# Tuning a nanobody against ribosomal protein uL29

The target was uL29, a protein of the large subunit of the bacterial ribosome.

Target sequence: MKASEARNKTVDELREELLNLRREQFNLRMQQGTGQLAKPAQVKVARRAIARIKTVLNEMAKAGNKA

Starting nanobody: EVQLVESGGGLVQAGDSLRLSCTASGRTSSIFYVAWFRQAPGKEREFVSVIIPKVGVSDYADSVRGRFSISADSAKNTVYLQMNSLKPEDTAVYYCAVLPAGSGSFILYSGQYDHWGQGTQVTVSS

Co-folded model of the target and the binder:
């Protein structure tokens, strides 16, 4: 597998994970608002993961655009 | 399919440091998350830290944040847990485990993981 193909697979996996985390964050906020949230640490994990993955995707997009 | 081997455990004194290793082999291409859990006697497995090895994104349980550092060497299929300022409360068997992409914040739950190493004992004496 070429390096460019491995990078594209990683980007696809990160985008997939970001979509899942955003959906999860919405569900966790609903649970928190109704007093049903059993594990508050999930809110923090989802928030931090979303921010970091967005940053990494942006960095990867910049690297791919700089030739 | 995937084999995980932990190493680096031992007996140390409070304040000391240890570095644990988790080396993956077999079908490693599906690995997206690598996490460390620990289990003290009579307790459930507790989340410690997680990394996305391909890009170095990481997170930690509050109890170890600032003392433990997770990193990856993808060329060696190895993840490291650097444990500094160890306390007797850190005494446990430490396990690594893996998950594919799409796992979300469920990475916090030991029941989510199907592939575990055999564990490495860390004992911190006062």
């Amino acid at each position: 597998m070429k390096a460019s193909e491995a990078r594209n697979k990683t980007v696809d996996e990160l985008r997939e994970e970001l979509l899942n985390l955003r959906r999860e964050q919405f569900n966790l906020r609903m649970q928190q608002g109704t007093g049903q949230l059993a594990k508050p640490a999930q809110v923090k994990v989802a928030r931090r993961a979303i921010a970091r993955i967005k940053t990494v995707l942006n960095e990867m997009a910049k690297a791919g655009n700089k030739a | 399919e995937v084999q995980l081997v932990e190493s680096g455990g031992g007996l140390v004194q409070a304040g000391d440091s240890l570095r644990l290793s988790c080396t993956a082999s077999g079908r490693t291409s599906s690995i997206f998350y690598v996490a460390w859990f620990r289990q003290a006697p009579g307790k459930e497995r507790e989340f410690v830290s997680v990394i996305i090895p391909k890009v170095g994104v990481s997170d930690y349980a509050d109890s170890v944040r600032g003392r433990f550092s997770i990193s990856a060497d993808s060329a060696k299929n190895t993840v490291y847990l650097q444990m500094n300022s160890l306390k007797p409360e850190d005494t446990a068997v430490y396990y690594c485990a893996v998950l594919p992409a799409g796992s979300g914040s469920f990475i916090l739950y030991s029941g989510q993981y199907d592939h575990w190493g055999q564990g490495t004992q860390v004992t911190v004496s006062s």

Residues are numbered sequentially along each chain, without an antibody numbering scheme. Every structure here was modelled, and every outcome comes from how the predicted interface was rated, with no experiment to confirm it.

The site was a mostly helical face of uL29, with acidic Glu13, Glu17 and Glu24, basic Arg48 and Arg52, and nonpolar Leu14, Val45, Ile53 and Val56. The starting nanobody laid CDR1 against the stretch from Glu13 to Glu17. CDR2 reached from Glu13 and Leu14 across to the arginines, while CDR3 ran past Glu17 and Glu24 to Gln42 and Val45.

## 1. Leu99Arg

Leu99Arg, in CDR3, came out ahead in the prediction. The leucine had no lasting contact with the target, whereas the arginine formed a salt bridge with its Glu17. A long, positive side chain suits this acidic patch, which probably explains the gain.

The loop's other contacts shifted too. The binder's Phe106 and Ile107 settled against the target's Leu28 and Leu21, while Ser103 and Gly104 gave up backbone hydrogen bonds to Glu17. This mutant became the running best.

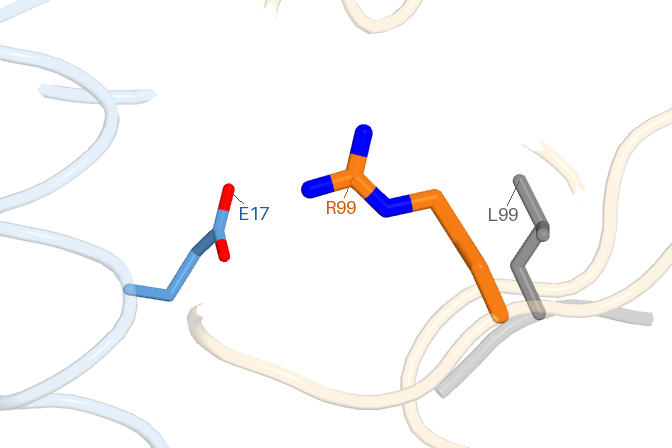
Leu99Arg beside the target's Glu17, with the old side chain in gray, the new one in orange and target residues in blue. Only one of the repeated predictions is pictured each time, with dashes for its possible hydrogen bonds; some don't hold up in repeat predictions, and the text doesn't count them.

## 2. Ser58Thr

Ser58Thr, in CDR2, finished about level with the running best. Both residues hydrogen-bonded to the target's Arg52 through the backbone, so an extra methyl group had little obvious to offer. The binder's Ile107 slipped off the target's Leu21, and the change was not kept.

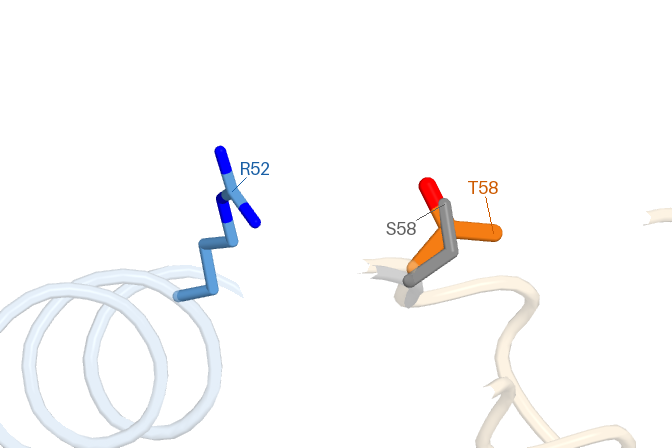
Ser58Thr with the target's Arg52.

## 3. Phe106Ser

The prediction put Phe106Ser ahead. This CDR3 phenylalanine had rested on the target's Glu24 and Leu28, while the serine only grazed Glu24 and Gln42. The binder's Ile107 also left Leu21, so the contacts do not readily explain the gain. Perhaps a small polar residue sits more comfortably than a ring among these mostly polar neighbours. Ser106 joined Arg99 in the running best.

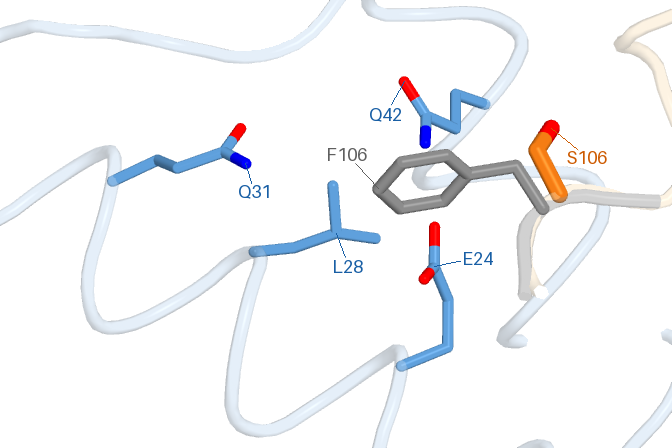
Phe106Ser among the target's Glu24, Leu28, Gln31 and Gln42.

## 4. Ser58Thr and Tyr109Leu

Together, Ser58Thr and Tyr109Leu came out ahead. Thr58 kept the backbone hydrogen bond to the target's Arg52. In CDR3, Tyr109 had by now lost its initial hold on the target's Lys39 and Gln42, and the leucine just brushed them.

Since Ser58Thr had been neutral earlier, the leucine is the likelier contributor, but it was never tested alone and its faint contacts explain little. Both changes were carried forward.

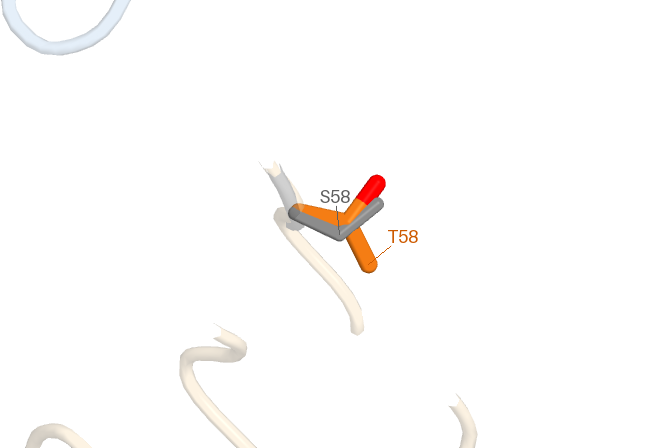
The Ser58Thr change, with no target residue near enough to draw.

## 5. Thr58Asn

Thr58Asn made no real difference to the prediction. Asparagine formed the same backbone hydrogen bond to the target's Arg52 as serine and threonine had. A main-chain contact can survive a side-chain swap, which likely explains the tolerance. Thr58 stayed.

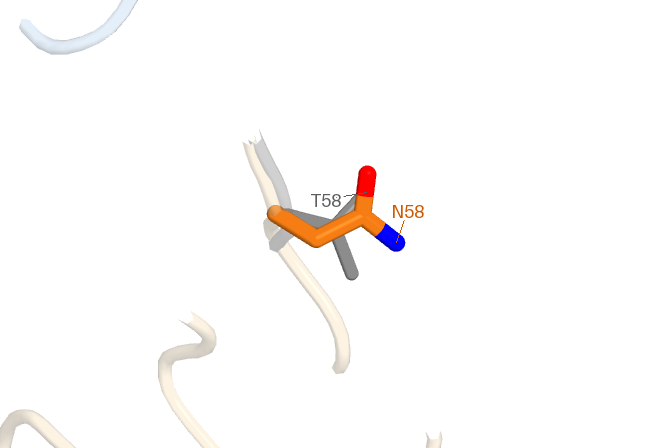
Thr58Asn, with no target residue within drawing range.

## 6. Ile52Ala

Ile52Ala fell behind the running best. The CDR2 isoleucine had nestled against the target's Ile53, a contact the short alanine did not sustain. The binder's Arg99 also lost its salt bridge to Glu17, and Asp59 stopped leaning on Arg48. This suggests that the nonpolar contact helped seat other parts of the interface.

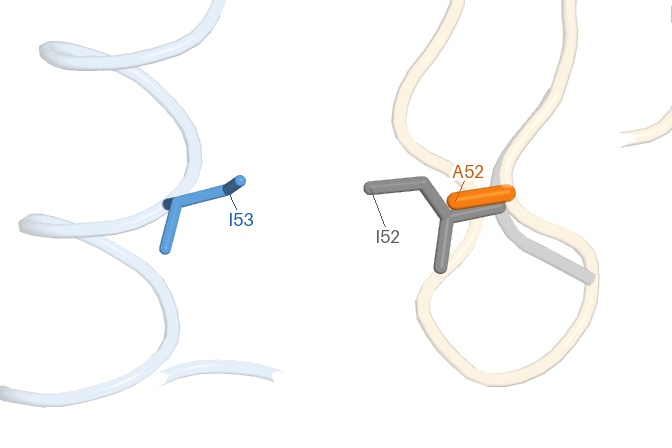
Ile52Ala next to the target's Ile53.

## 7. Phe32Pro

Phe32Pro came out far behind. In CDR1, the phenylalanine had covered the target's Glu13, Leu14 and Glu17, and with proline the complex could not be modelled reliably. A broad ring can lie across both a leucine and the carbon stems of glutamates. Proline lacks that reach and constrains the backbone, and either could have hurt.

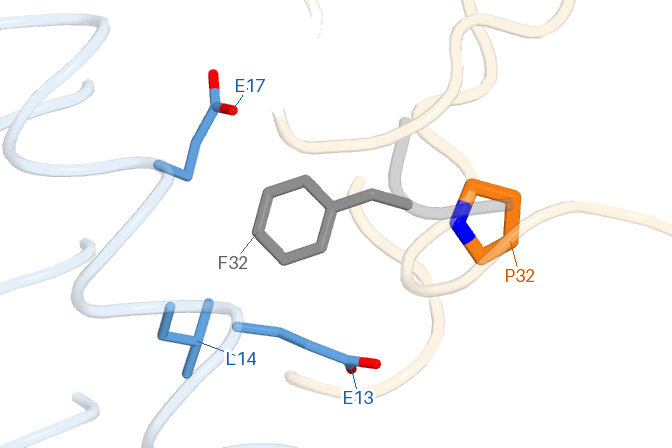
Phe32Pro facing the target's Glu13, Leu14 and Glu17.

## 8. Leu108His

With Leu108His, the design dropped behind in the prediction. The CDR3 leucine had fitted against the target's Ala41, Gln42 and Val45, but histidine held on to Val45 alone. The binder's Asp59 also stopped resting on Arg48. A flat, polar ring seems a poorer match for this largely nonpolar spot than a branched aliphatic chain.

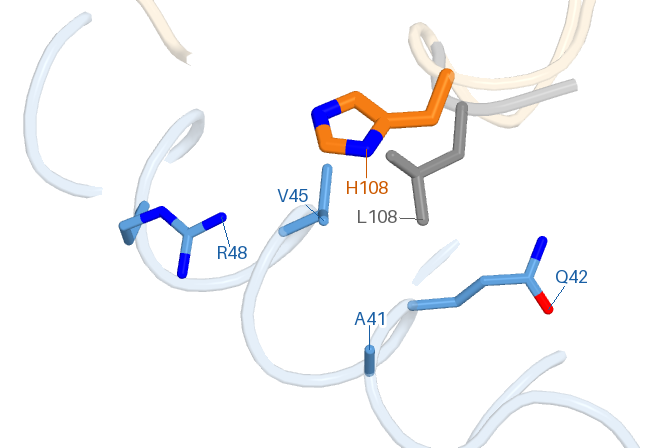
Leu108His near the target's Ala41, Gln42, Val45 and Arg48.

## 9. Val55Leu

Val55Leu landed far behind. The CDR2 valine had been tucked against the target's Leu14 and Val56, and the leucine mutant had no dependable placement on the target. Both side chains are hydrophobic, so size or shape is the likely issue: leucine is a carbon larger and branches farther from the backbone.

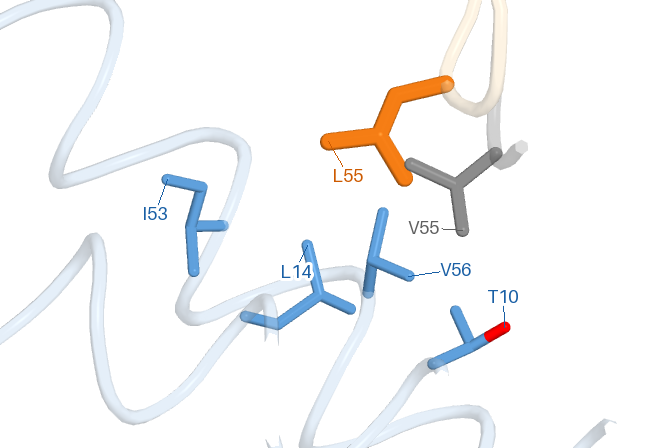
Val55Leu among the target's Thr10, Leu14, Ile53 and Val56.

## 10. Val55Tyr and Ser106Arg

The pairing of Val55Tyr and Ser106Arg also came out far behind. Val55 had met the target's Leu14 and Val56, and Ser106 had come to rest on Gln42, but the mutant's binding mode was too uncertain to read new contacts. A tyrosine could well crowd a spot where even leucine fared badly, although the arginine's share cannot be separated out.

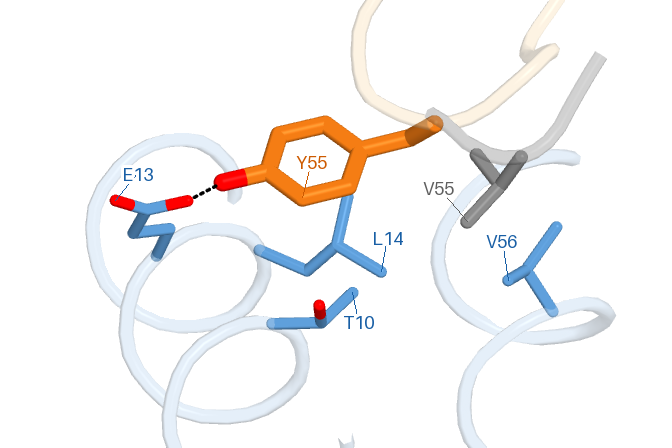
Val55Tyr with the target's Thr10, Glu13, Leu14 and Val56.

## 11. Phe32Thr

The prediction placed Phe32Thr far behind. The ring's contacts with the target's Glu13, Leu14 and Glu17 gave way to a complex with no trustworthy arrangement. Threonine does not restrict the backbone as proline does, so the two results together point to the missing large, nonpolar side chain.

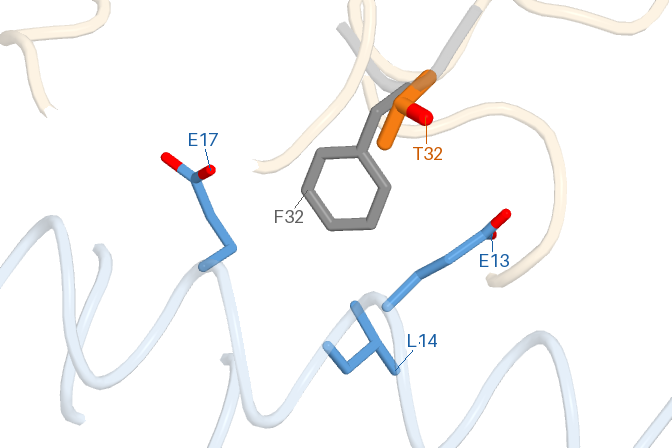
Phe32Thr opposite the target's Glu13, Leu14 and Glu17.

## 12. Phe32Pro and Gly102Met

Combining Phe32Pro with Gly102Met left the design far behind. Phe32 had lain across the target's Glu13, Leu14 and Glu17, and Gly102 in CDR3 had made a backbone hydrogen bond to Glu17. The mutant's position on the target was unresolved. Proline alone had done similar damage, so this shows only that methionine did not rescue it.

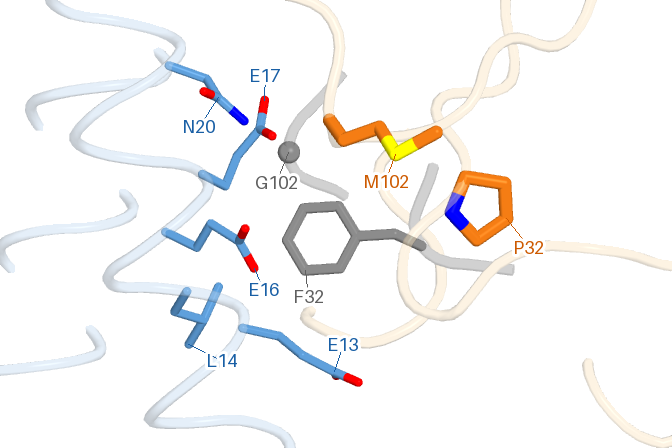
Gly102Met and Phe32Pro with the target's Glu13, Leu14, Glu16, Glu17 and Asn20.

## 13. Ser103Asn and Leu108Phe

Ser103Asn with Leu108Phe trailed the running best by a wide margin. The nanobody docked differently, and the backbone hydrogen bond from its position 103 moved from the target's Asn20 to Asn27. Phe108 kept the leucine's contacts with Ala41 and Gln42 but traded Val45 for Lys39. The larger ring may have displaced CDR3, though neither change was tested alone.

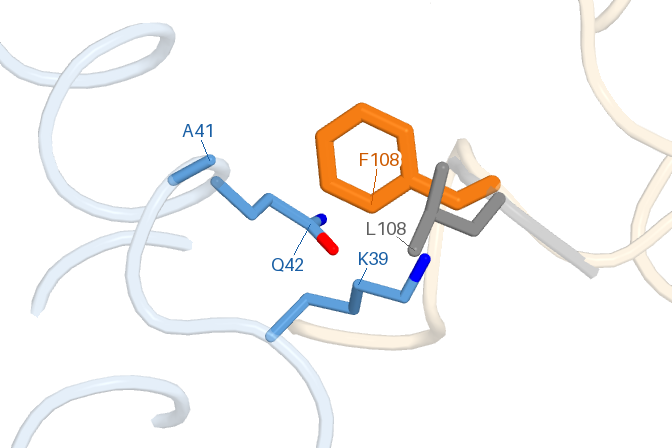
Leu108Phe with the target's Lys39, Ala41 and Gln42, the old binder overlaid on the new pose.

## 14. Ser106Tyr

Ser106Tyr came out behind. Serine had touched the target's Gln42, and tyrosine added Glu24 and Leu28, the former partners of Phe106. Serine had now outperformed both aromatic residues despite covering less of the target. A bulky ring here may cost more in loop fit than it earns in contact.

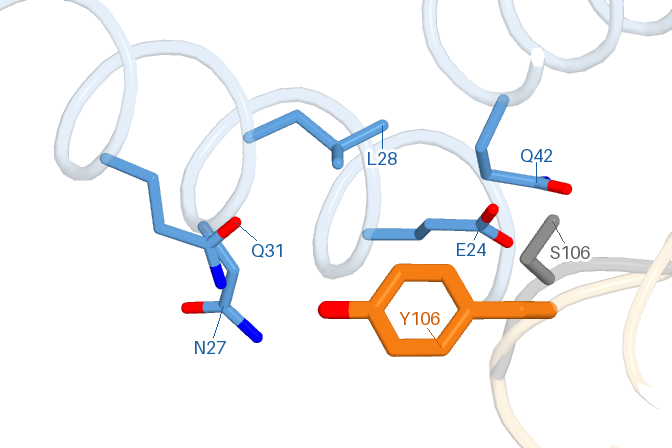
Ser106Tyr amid the target's Glu24, Asn27, Leu28, Gln31 and Gln42.

## 15. Tyr33Asn

Tyr33Asn ended far behind in the prediction. The CDR1 tyrosine had both pressed against the target's Glu17 and hydrogen-bonded to it, whereas the asparagine mutant yielded no convincing complex. Asparagine can form hydrogen bonds too, but it probably lacks the length and flat surface needed here.

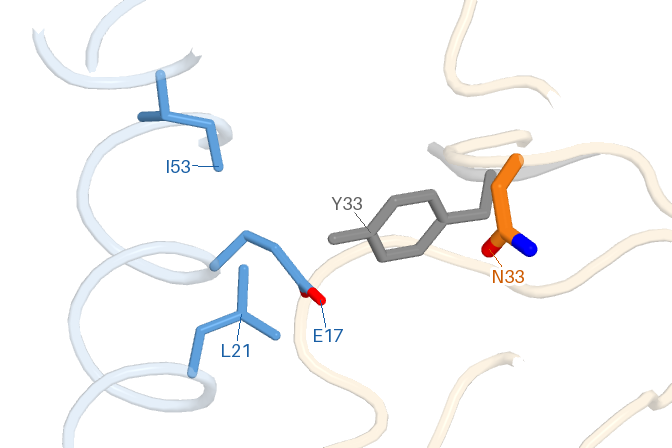
Tyr33Asn near the target's Glu17, Leu21 and Ile53.

## 16. Pro100His

Pro100His roughly tied with the running best. The CDR3 proline had no persistent target contact, and histidine only skimmed the target's Glu17, apparently too lightly to matter. Pro100 was retained.

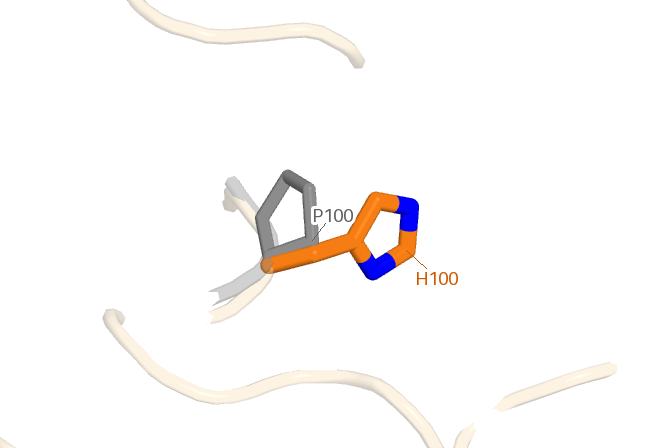
Pro100His, with no target residue close enough to be shown.

## What uL29 wants from a binder

The best design overall was mutant 4, carrying Ser58Thr, Leu99Arg, Phe106Ser and Tyr109Leu. It came out far ahead of the starting nanobody, with a confidently predicted interface.

Final sequence: EVQLVESGGGLVQAGDSLRLSCTASGRTSSIFYVAWFRQAPGKEREFVSVIIPKVGVTDYADSVRGRFSISADSAKNTVYLQMNSLKPEDTAVYYCAVRPAGSGSSILLSGQYDHWGQGTQVTVSS

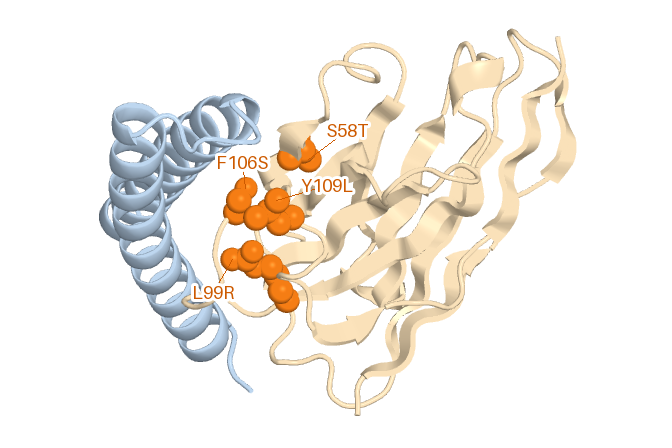
The final complex, with the target in pale blue, the binder in pale orange and the side chains that differ from the start as orange spheres.

Around the target's Glu13, Leu14 and Glu17, the predictions favor the binder's aromatic Phe32 and Tyr33, with a positive Arg99 reaching Glu17. On the nonpolar patches, they favor well-fitted aliphatic residues: Val55 against Leu14 and Val56, Ile52 against Ile53, and Leu108 against Ala41 and Val45. Salt bridges from the binder's Lys54 to Glu13 and from Asp59 to Arg48 and Arg52 complete the modelled interface, though neither position was varied.

Elsewhere on the binder, a small serine is preferred at 106, while 58 and 100 tolerated the swaps tried. The predictions argue against shrinking 32, 33 or 52, enlarging 55, or putting a ring at 106 or 108.